# Mutating a nanobody against a STAS domain-containing protein

The target, a STAS domain-containing protein: MALQITYSAGVYEINGMLISKNGNTLKSHIEALMECSKGIVLSLNKVLEIDGEAVKSIMSLYEKARRNDKMFYIIGMKNKKVSEKFSSLNLNDILL

The starting binder, a nanobody: QVQLQESGGGLVQAGGSLRLSCAASGYTPSIISMGWYRQAPGKEREFVAAIDNDGDTIYADSVKGRFTISRDNAKNTVYLQMNSLKPEDTAVYYCAAIVLVRGGRKPYWGQGTQVTVSS

The two are predicted to dock like this:
Amino acid sequence: MALQITYSAGVYEINGMLISKNGNTLKSHIEALMECSKGIVLSLNKVLEIDGEAVKSIMSLYEKARRNDKMFYIIGMKNKKVSEKFSSLNLNDILL
Amino acid sequence: QVQLQESGGGLVQAGGSLRLSCAASGYTPSIISMGWYRQAPGKEREFVAAIDNDGDTIYADSVKGRFTISRDNAKNTVYLQMNSLKPEDTAVYYCAAIVLVRGGRKPYWGQGTQVTVSS
């Protein structure tokens, strides 16, 4: 199942199933975008399912952004599947 | 090191079609994904579409149903079929290859090809 990205008003919104395999592909292309910008706002509010490996891929982006003085914000608190998965990994404080 | 060469850009009327190609050369076995990005004047580069080694795709919502990314693994070439083009699709289109390197992943970029859609 293909993952979709919506870009509007500076926010990349992720639609679909965010699982380990496509999470790695997403990570790679968001990394490329970070090289070209001051920061990334990633919204997970439309994600239908998320697994622990996809969360780890997103956290790898978060840590890389911090090392490179890039802004990286993750929106997802209102999506219960996302917030529960982040909480299960003790990462709920990261979500906006 | 990977080199990318884009082709297929040009001027087209709204509603028309173009097919972009991006051929990768150099040390290509480490490529794990290829994709297309675009940049309009005065704007940041934005994601358009990507395809991984298994053929799984990601699309920007603005191009879904109109654009199709595909690849020819034997030629290390990725394509972007662009249909139903709109003036807002006007941009320089960049190919990127994501390469596994020591210490992570590194994007390699093409030089870009101009796509202009007239109303």

The site spans a target helix carrying Thr25, Ser28, His29 and Ala32, a loop containing Lys21, and a strand containing Leu3 and Ile5. All three binder CDRs contribute, together with framework residues such as Tyr37 and Phe47. Numbering is sequential along each chain, and residues belong to the binder unless assigned to the target.

All structures and binding changes are computational predictions rather than experimental observations. Each design is made from, and compared with, the best so far, called the baseline.

## Design 1: Ile58Thr and Arg105Ser

Ile58 in CDR2 rests against target Leu3, Ile5, Thr25 and Leu26, while Arg105 in CDR3 hydrogen-bonds to target Ser28. What follows from Ile58Thr and Arg105Ser is a large predicted impairment, with no reliable binding mode. Threonine may be too small and polar for this hydrophobic patch, although its effect is not isolated.

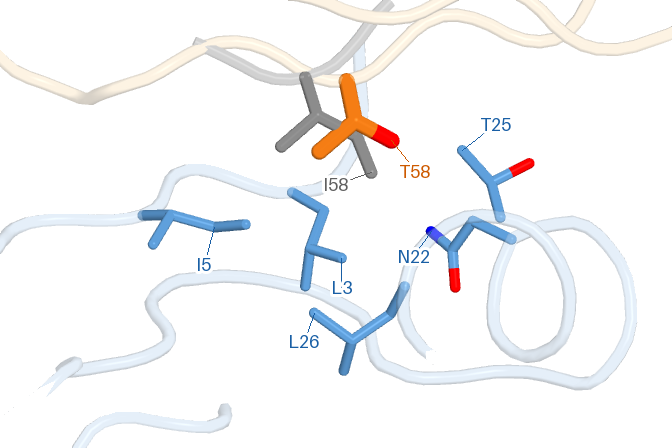
Ile58Thr, with the old side chain gray, the new one orange, and target residues including Leu3, Ile5 and Leu26 blue. Here and below, any dashes link polar atoms that lie close in one sampled model; the text goes by what most predictions agree on, which may be fewer bonds.

## Design 2: Ser33Val, Ala50Gly and Pro107Glu

Ser33 in CDR1 hydrogen-bonds to target His29, which Ala50 also touches; Pro107 in CDR3 lies against target Ala32 and Glu35. These mutations are predicted to make binding far worse, leaving the orientation uncertain. Lost support for the histidine and repulsion between glutamates are both plausible causes.

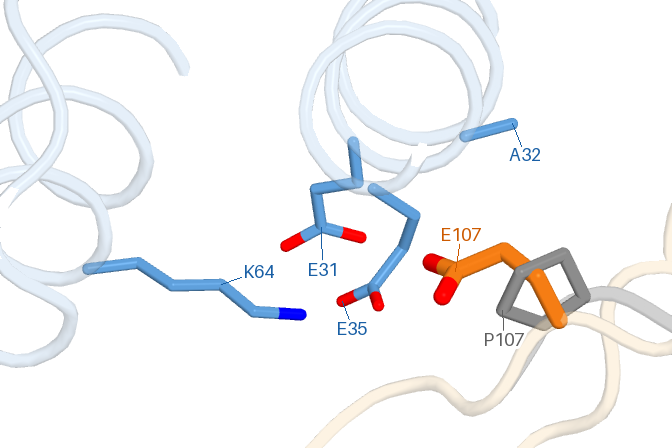
Pro107Glu beside target Glu31, Ala32 and Glu35.

## Design 3: Pro29Ser, Ile32Thr and Pro107Ala

In CDR1, Pro29 has no steady contact and Ile32 only grazes target Ser28; Pro107 meets the target helix. Against the baseline, the computed outcome is essentially flat, and the mutations are dropped. Neither new CDR1 residue makes steady contact, and Ala107 keeps target Ala32 but loses Glu35. The proline ring therefore seems dispensable.

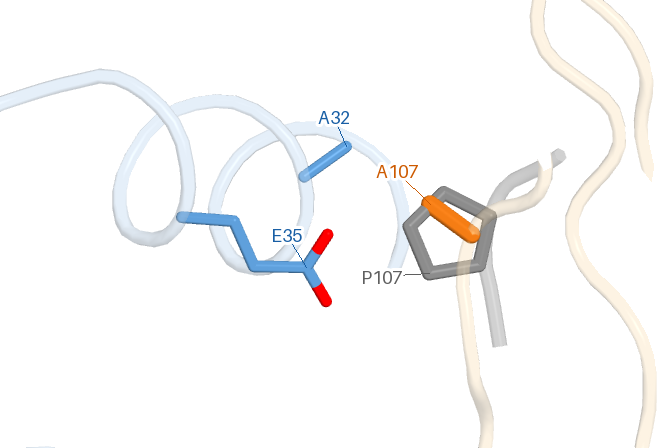
Pro107Ala beside target Ala32 and Glu35.

## Design 4: Gly35Ala, Tyr59Arg and Arg105Tyr

Gly35 just reaches target His29, Tyr59 pairs through its backbone with target Leu3 and Ile5, and Arg105 bonds to target Ser28. Under these mutations, predicted affinity falls steeply. No dependable complex emerges, perhaps because added bulk at position 35 crowds the histidine.

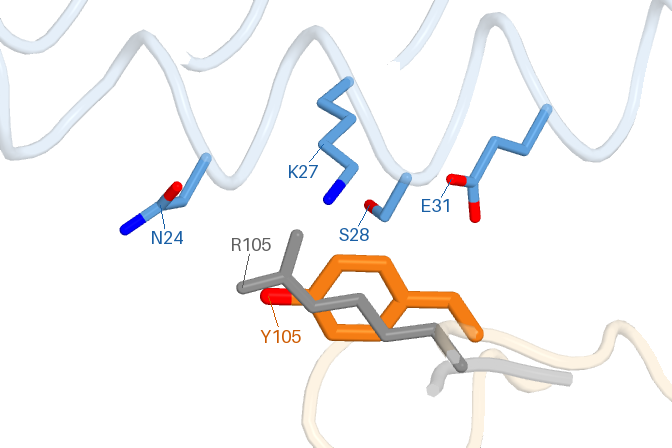
Arg105Tyr near target Lys27, Ser28 and Glu31.

## Design 5: Met34Asn, Asp52Trp and Pro107Arg

Met34 brushes target His29, Asp52 skims target Lys21 and Thr25, and Pro107 contacts target Ala32 and Glu35. The modelled effect of replacing them is strongly negative, with no settled placement. Tryptophan and arginine may not fit, and asparagine may disturb a position usually buried in the nanobody core.

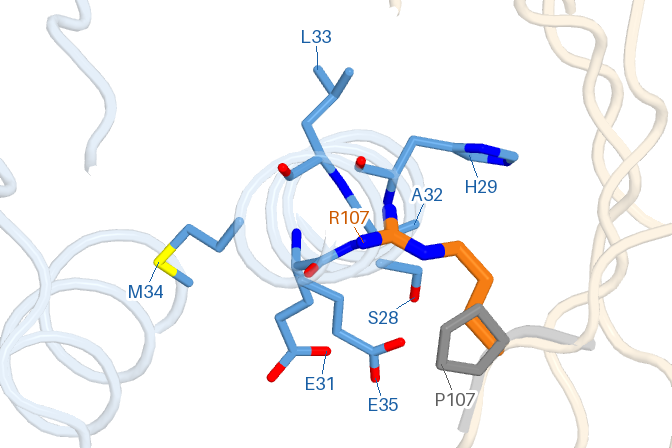
Pro107Arg superimposed on the baseline complex, near target Glu31, Ala32 and Glu35.

## Design 6: Ser33Tyr, Thr57Trp and Arg105Glu

Ser33 and Arg105 bond to target His29 and Ser28, respectively, while Thr57 lightly touches target Ala2 and Leu3. Changing all three brings a severe predicted impairment and no credible docking. The two aromatic rings may demand more room than the interface offers.

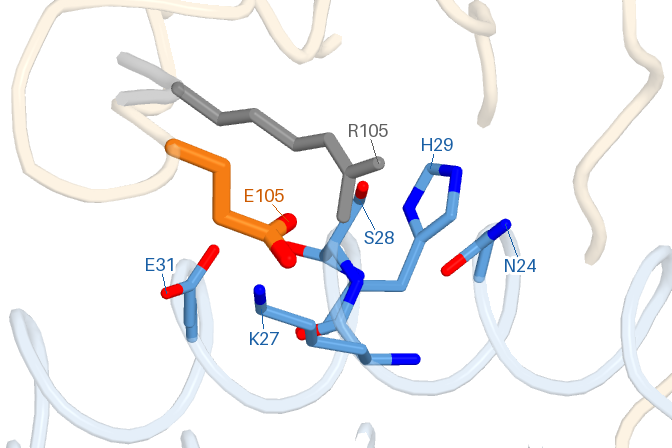
Arg105Glu superimposed on the baseline complex, near target Lys27, Ser28 and Glu31.

## Design 7: Asp56Ile, Ile58Leu and Arg105Thr

Asp56 in CDR2 forms a salt bridge with target Lys21, Ile58 covers the hydrophobic patch, and Arg105 lies near positively charged target Lys27. These mutations are predicted to make the nanobody bind better, and it becomes the baseline.

Ile56 only grazes target Lys21 and Asn22, and Leu58 keeps target Leu3, Ile5 and Leu26 but loses Thr25. New hydrogen bonds join Thr105 to target Glu31 and unchanged Asp52 to target Thr25. These bonds and reduced charge repulsion may outweigh the lost salt bridge, but no single mutation can be credited.

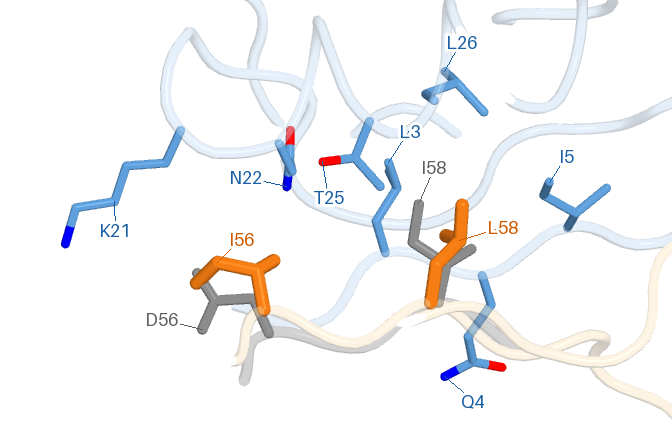
Ile58Leu and Asp56Ile with target Leu3, Ile5, Lys21, Asn22 and Leu26.

## Design 8: Ile32Ser, Ser33Tyr and Asp52Lys

Ile32 skims target Ser28, while Ser33 and Asp52 hydrogen-bond to target His29 and Thr25. Relative to the new baseline, the computed outcome is strongly negative, and the arrangement is unresolved. Longer side chains at 33 and 52 could break both bonds, and lysine might repel target Lys21.

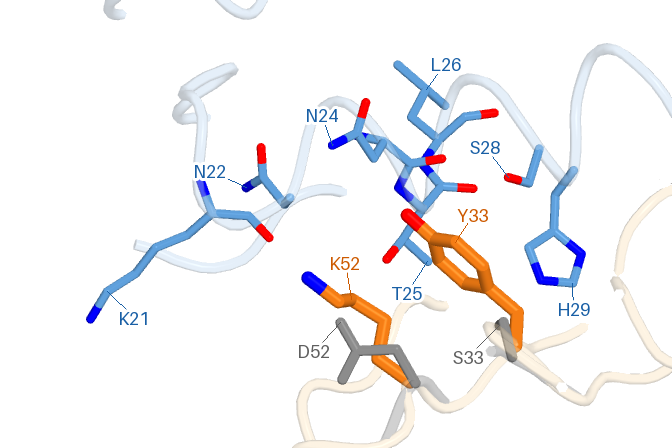
Ser33Tyr and Asp52Lys superimposed on the baseline complex, near target Lys21, Thr25 and His29.

## Design 9: Ile32Thr and Ile98Val

Ile98 in CDR3 sits against target Ser28 and His29, whereas Ile32 is peripheral. With both shortened, predicted affinity moves downward. Val98 keeps target Ser28 but loses His29, and Thr32 makes no steady contact. Since Ile32Thr also appears in the neutral design 3, lost packing against the histidine is the likelier cause.

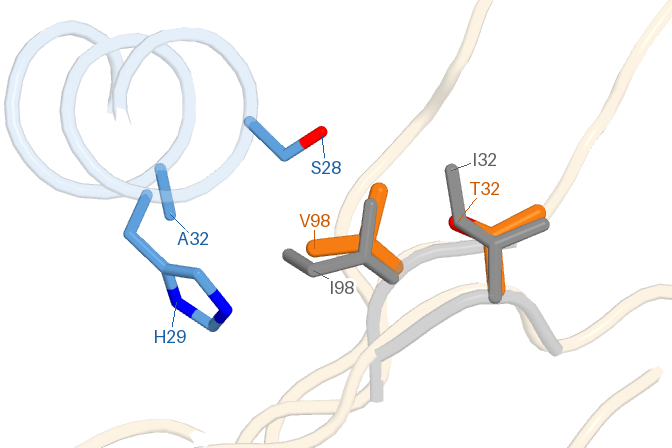
Ile98Val and Ile32Thr beside target Ser28, His29 and Ala32.

## Design 10: Ser33His, Asp52Leu and Ile98Ser

Ser33 and Ile98 both engage target His29, and Asp52 bonds to target Thr25. The expected effect of these mutations on binding is strongly negative, with no trustworthy geometry. They probably sacrifice hydrogen bonding and nonpolar packing together along the helix.

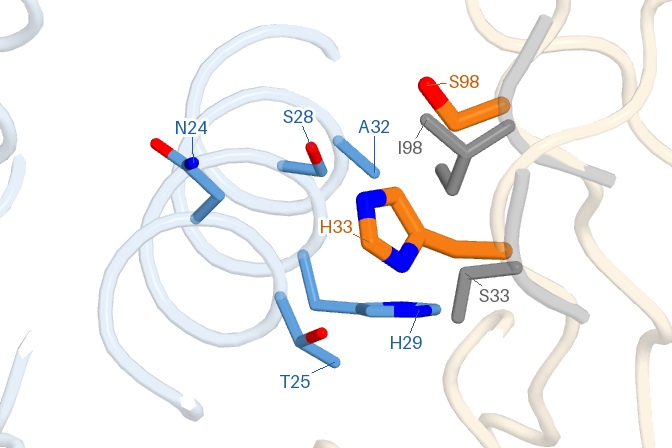
Ile98Ser and Ser33His superimposed on the baseline complex, near target Thr25, Ser28 and His29.

## Design 11: Ser33Glu and Pro107Thr

Glutamate replaces the serine bonded to target His29, and threonine replaces the proline beside target Ala32 and Glu35. A large predicted impairment follows, without a clear binding mode. Glutamate can hydrogen-bond to histidine, but may be too long here or costly to bury.

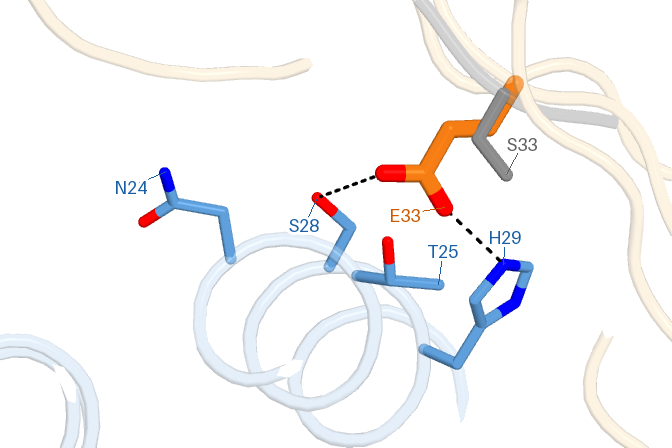
Ser33Glu near target Thr25, Ser28 and His29.

## Design 12: Gly35Tyr and Pro107Val

Gly35 makes marginal contact with target His29, and Pro107 lies farther along the helix. Mutating both is predicted to make binding much worse, and the binder cannot be placed reliably. Glycine may leave necessary space that tyrosine fills, though valine could also contribute.

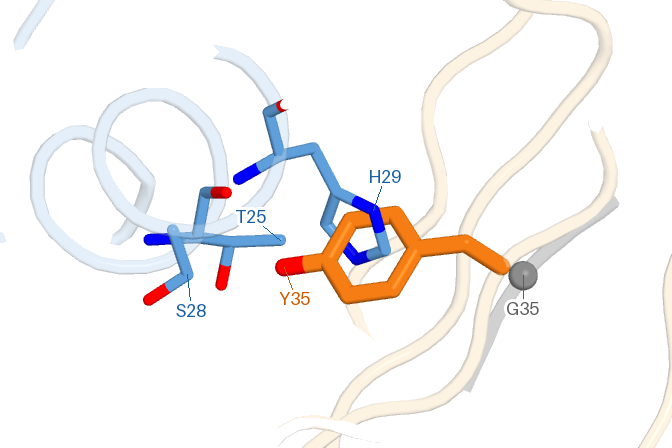
Gly35Tyr superimposed on the baseline complex, near target Thr25, Ser28 and His29.

## Design 13: Ser33Asn, Tyr59Met and Ile98His

Ser33 and Ile98 contact target His29, while the Tyr59 backbone bonds to target Ile5. Under these mutations, modelled affinity drops sharply and the complex is poorly defined. Methionine can still make a backbone bond, so suspicion falls more on the changes around the histidine.

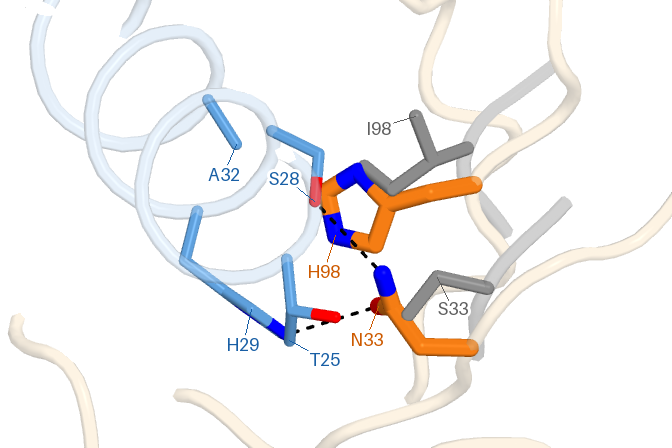
Ser33Asn and Ile98His near target Ser28 and His29.

## Design 14: Ser33Ala and Gly35Asp

Ser33 bonds to target His29, and Gly35 lies just within its reach. The computed outcome of this pair is far poorer binding than the baseline, with no convincing orientation. Alanine lacks the bonding hydroxyl, and aspartate may force a charge into a tight space.

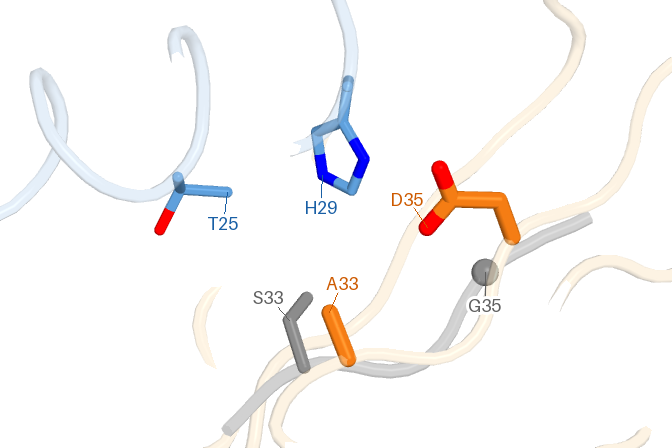
Ser33Ala and Gly35Asp near target Thr25 and His29.

## Design 15: Ile56Val and Leu58Ile

Ile56 only brushes target Lys21 and Asn22, while Leu58 covers target Leu3, Ile5 and Leu26. The predicted effect of shortening the first and restoring isoleucine at the second is strongly positive, making this the baseline.

Val56 now packs against both loop residues, and Ile58 regains target Thr25. The two β-branched side chains appear to fit this surface more closely, although their contributions cannot be separated.

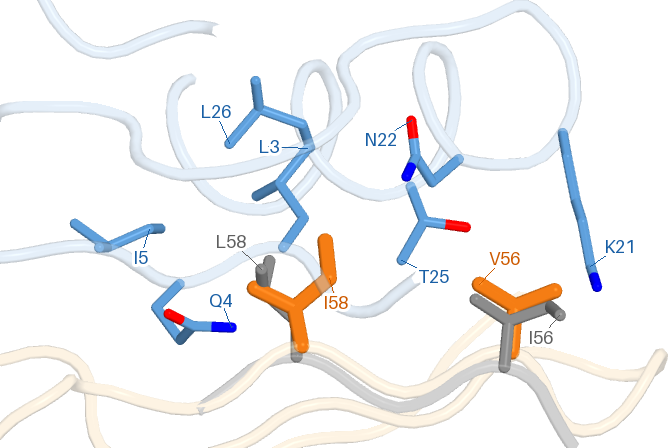
Leu58Ile and Ile56Val with target Leu3, Ile5, Lys21, Asn22, Thr25 and Leu26.

## Design 16: Ile58Gln and Ile98Asn

Amides replace the isoleucines covering the hydrophobic patch and target Ser28 and His29. A large predicted impairment follows, so the baseline stands. The binder docks differently, with Gln58 hydrogen-bonding to the target backbone at Tyr7 and Ala9, and Asn98 to that of target Ala9. These bonds apparently cannot compensate for two lost nonpolar anchors.

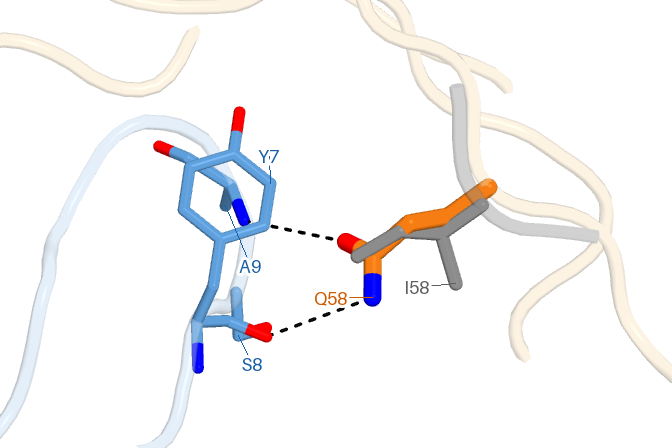
Ile58Gln beside target Tyr7, Ser8 and Ala9, with the baseline binder superimposed on the new orientation.

## The resulting binder and what the target favors

Design 15 is the best overall: QVQLQESGGGLVQAGGSLRLSCAASGYTPSIISMGWYRQAPGKEREFVAAIDNDGVTIYADSVKGRFTISRDNAKNTVYLQMNSLKPEDTAVYYCAAIVLVRGGTKPYWGQGTQVTVSS

It differs from the start only by Asp56Val and Arg105Thr, and is predicted to bind far better, with a confidently modelled interface.

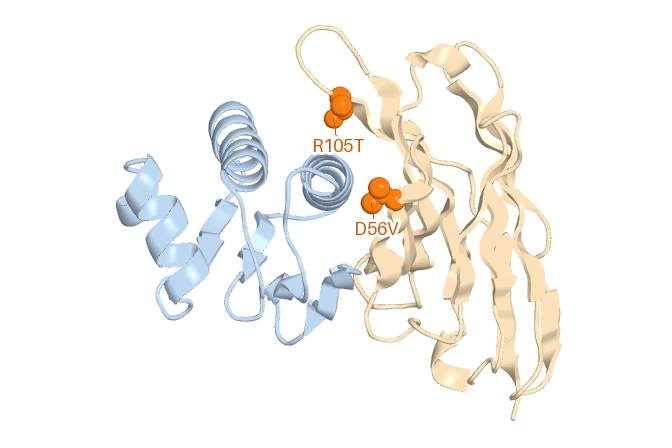
The final complex, with the target pale blue, the binder pale orange, and the Asp56Val and Arg105Thr side chains as orange spheres.

The predictions favor a close fit around target His29: a small hydrogen-bonding serine at binder position 33, little bulk at 35 and 50, and isoleucine at 98. Aromatic Tyr37, Phe47 and Trp109 also carry the interface, though none is varied, and the backbones of Tyr59 and Asp61 pair with target Ile5.

In CDR2, they favor isoleucine at 58 on the hydrophobic patch, compact valine at 56 against the target loop, and aspartate at 52 bonding to target Thr25. In CDR3, they favor a short, neutral hydrogen-bond donor at 105 facing target Glu31, and accept proline or alanine at 107.

They disfavor added bulk or charge around target His29 and polar replacements at 58 and 98. Because every design combines mutations, these preferences for individual positions remain inferences.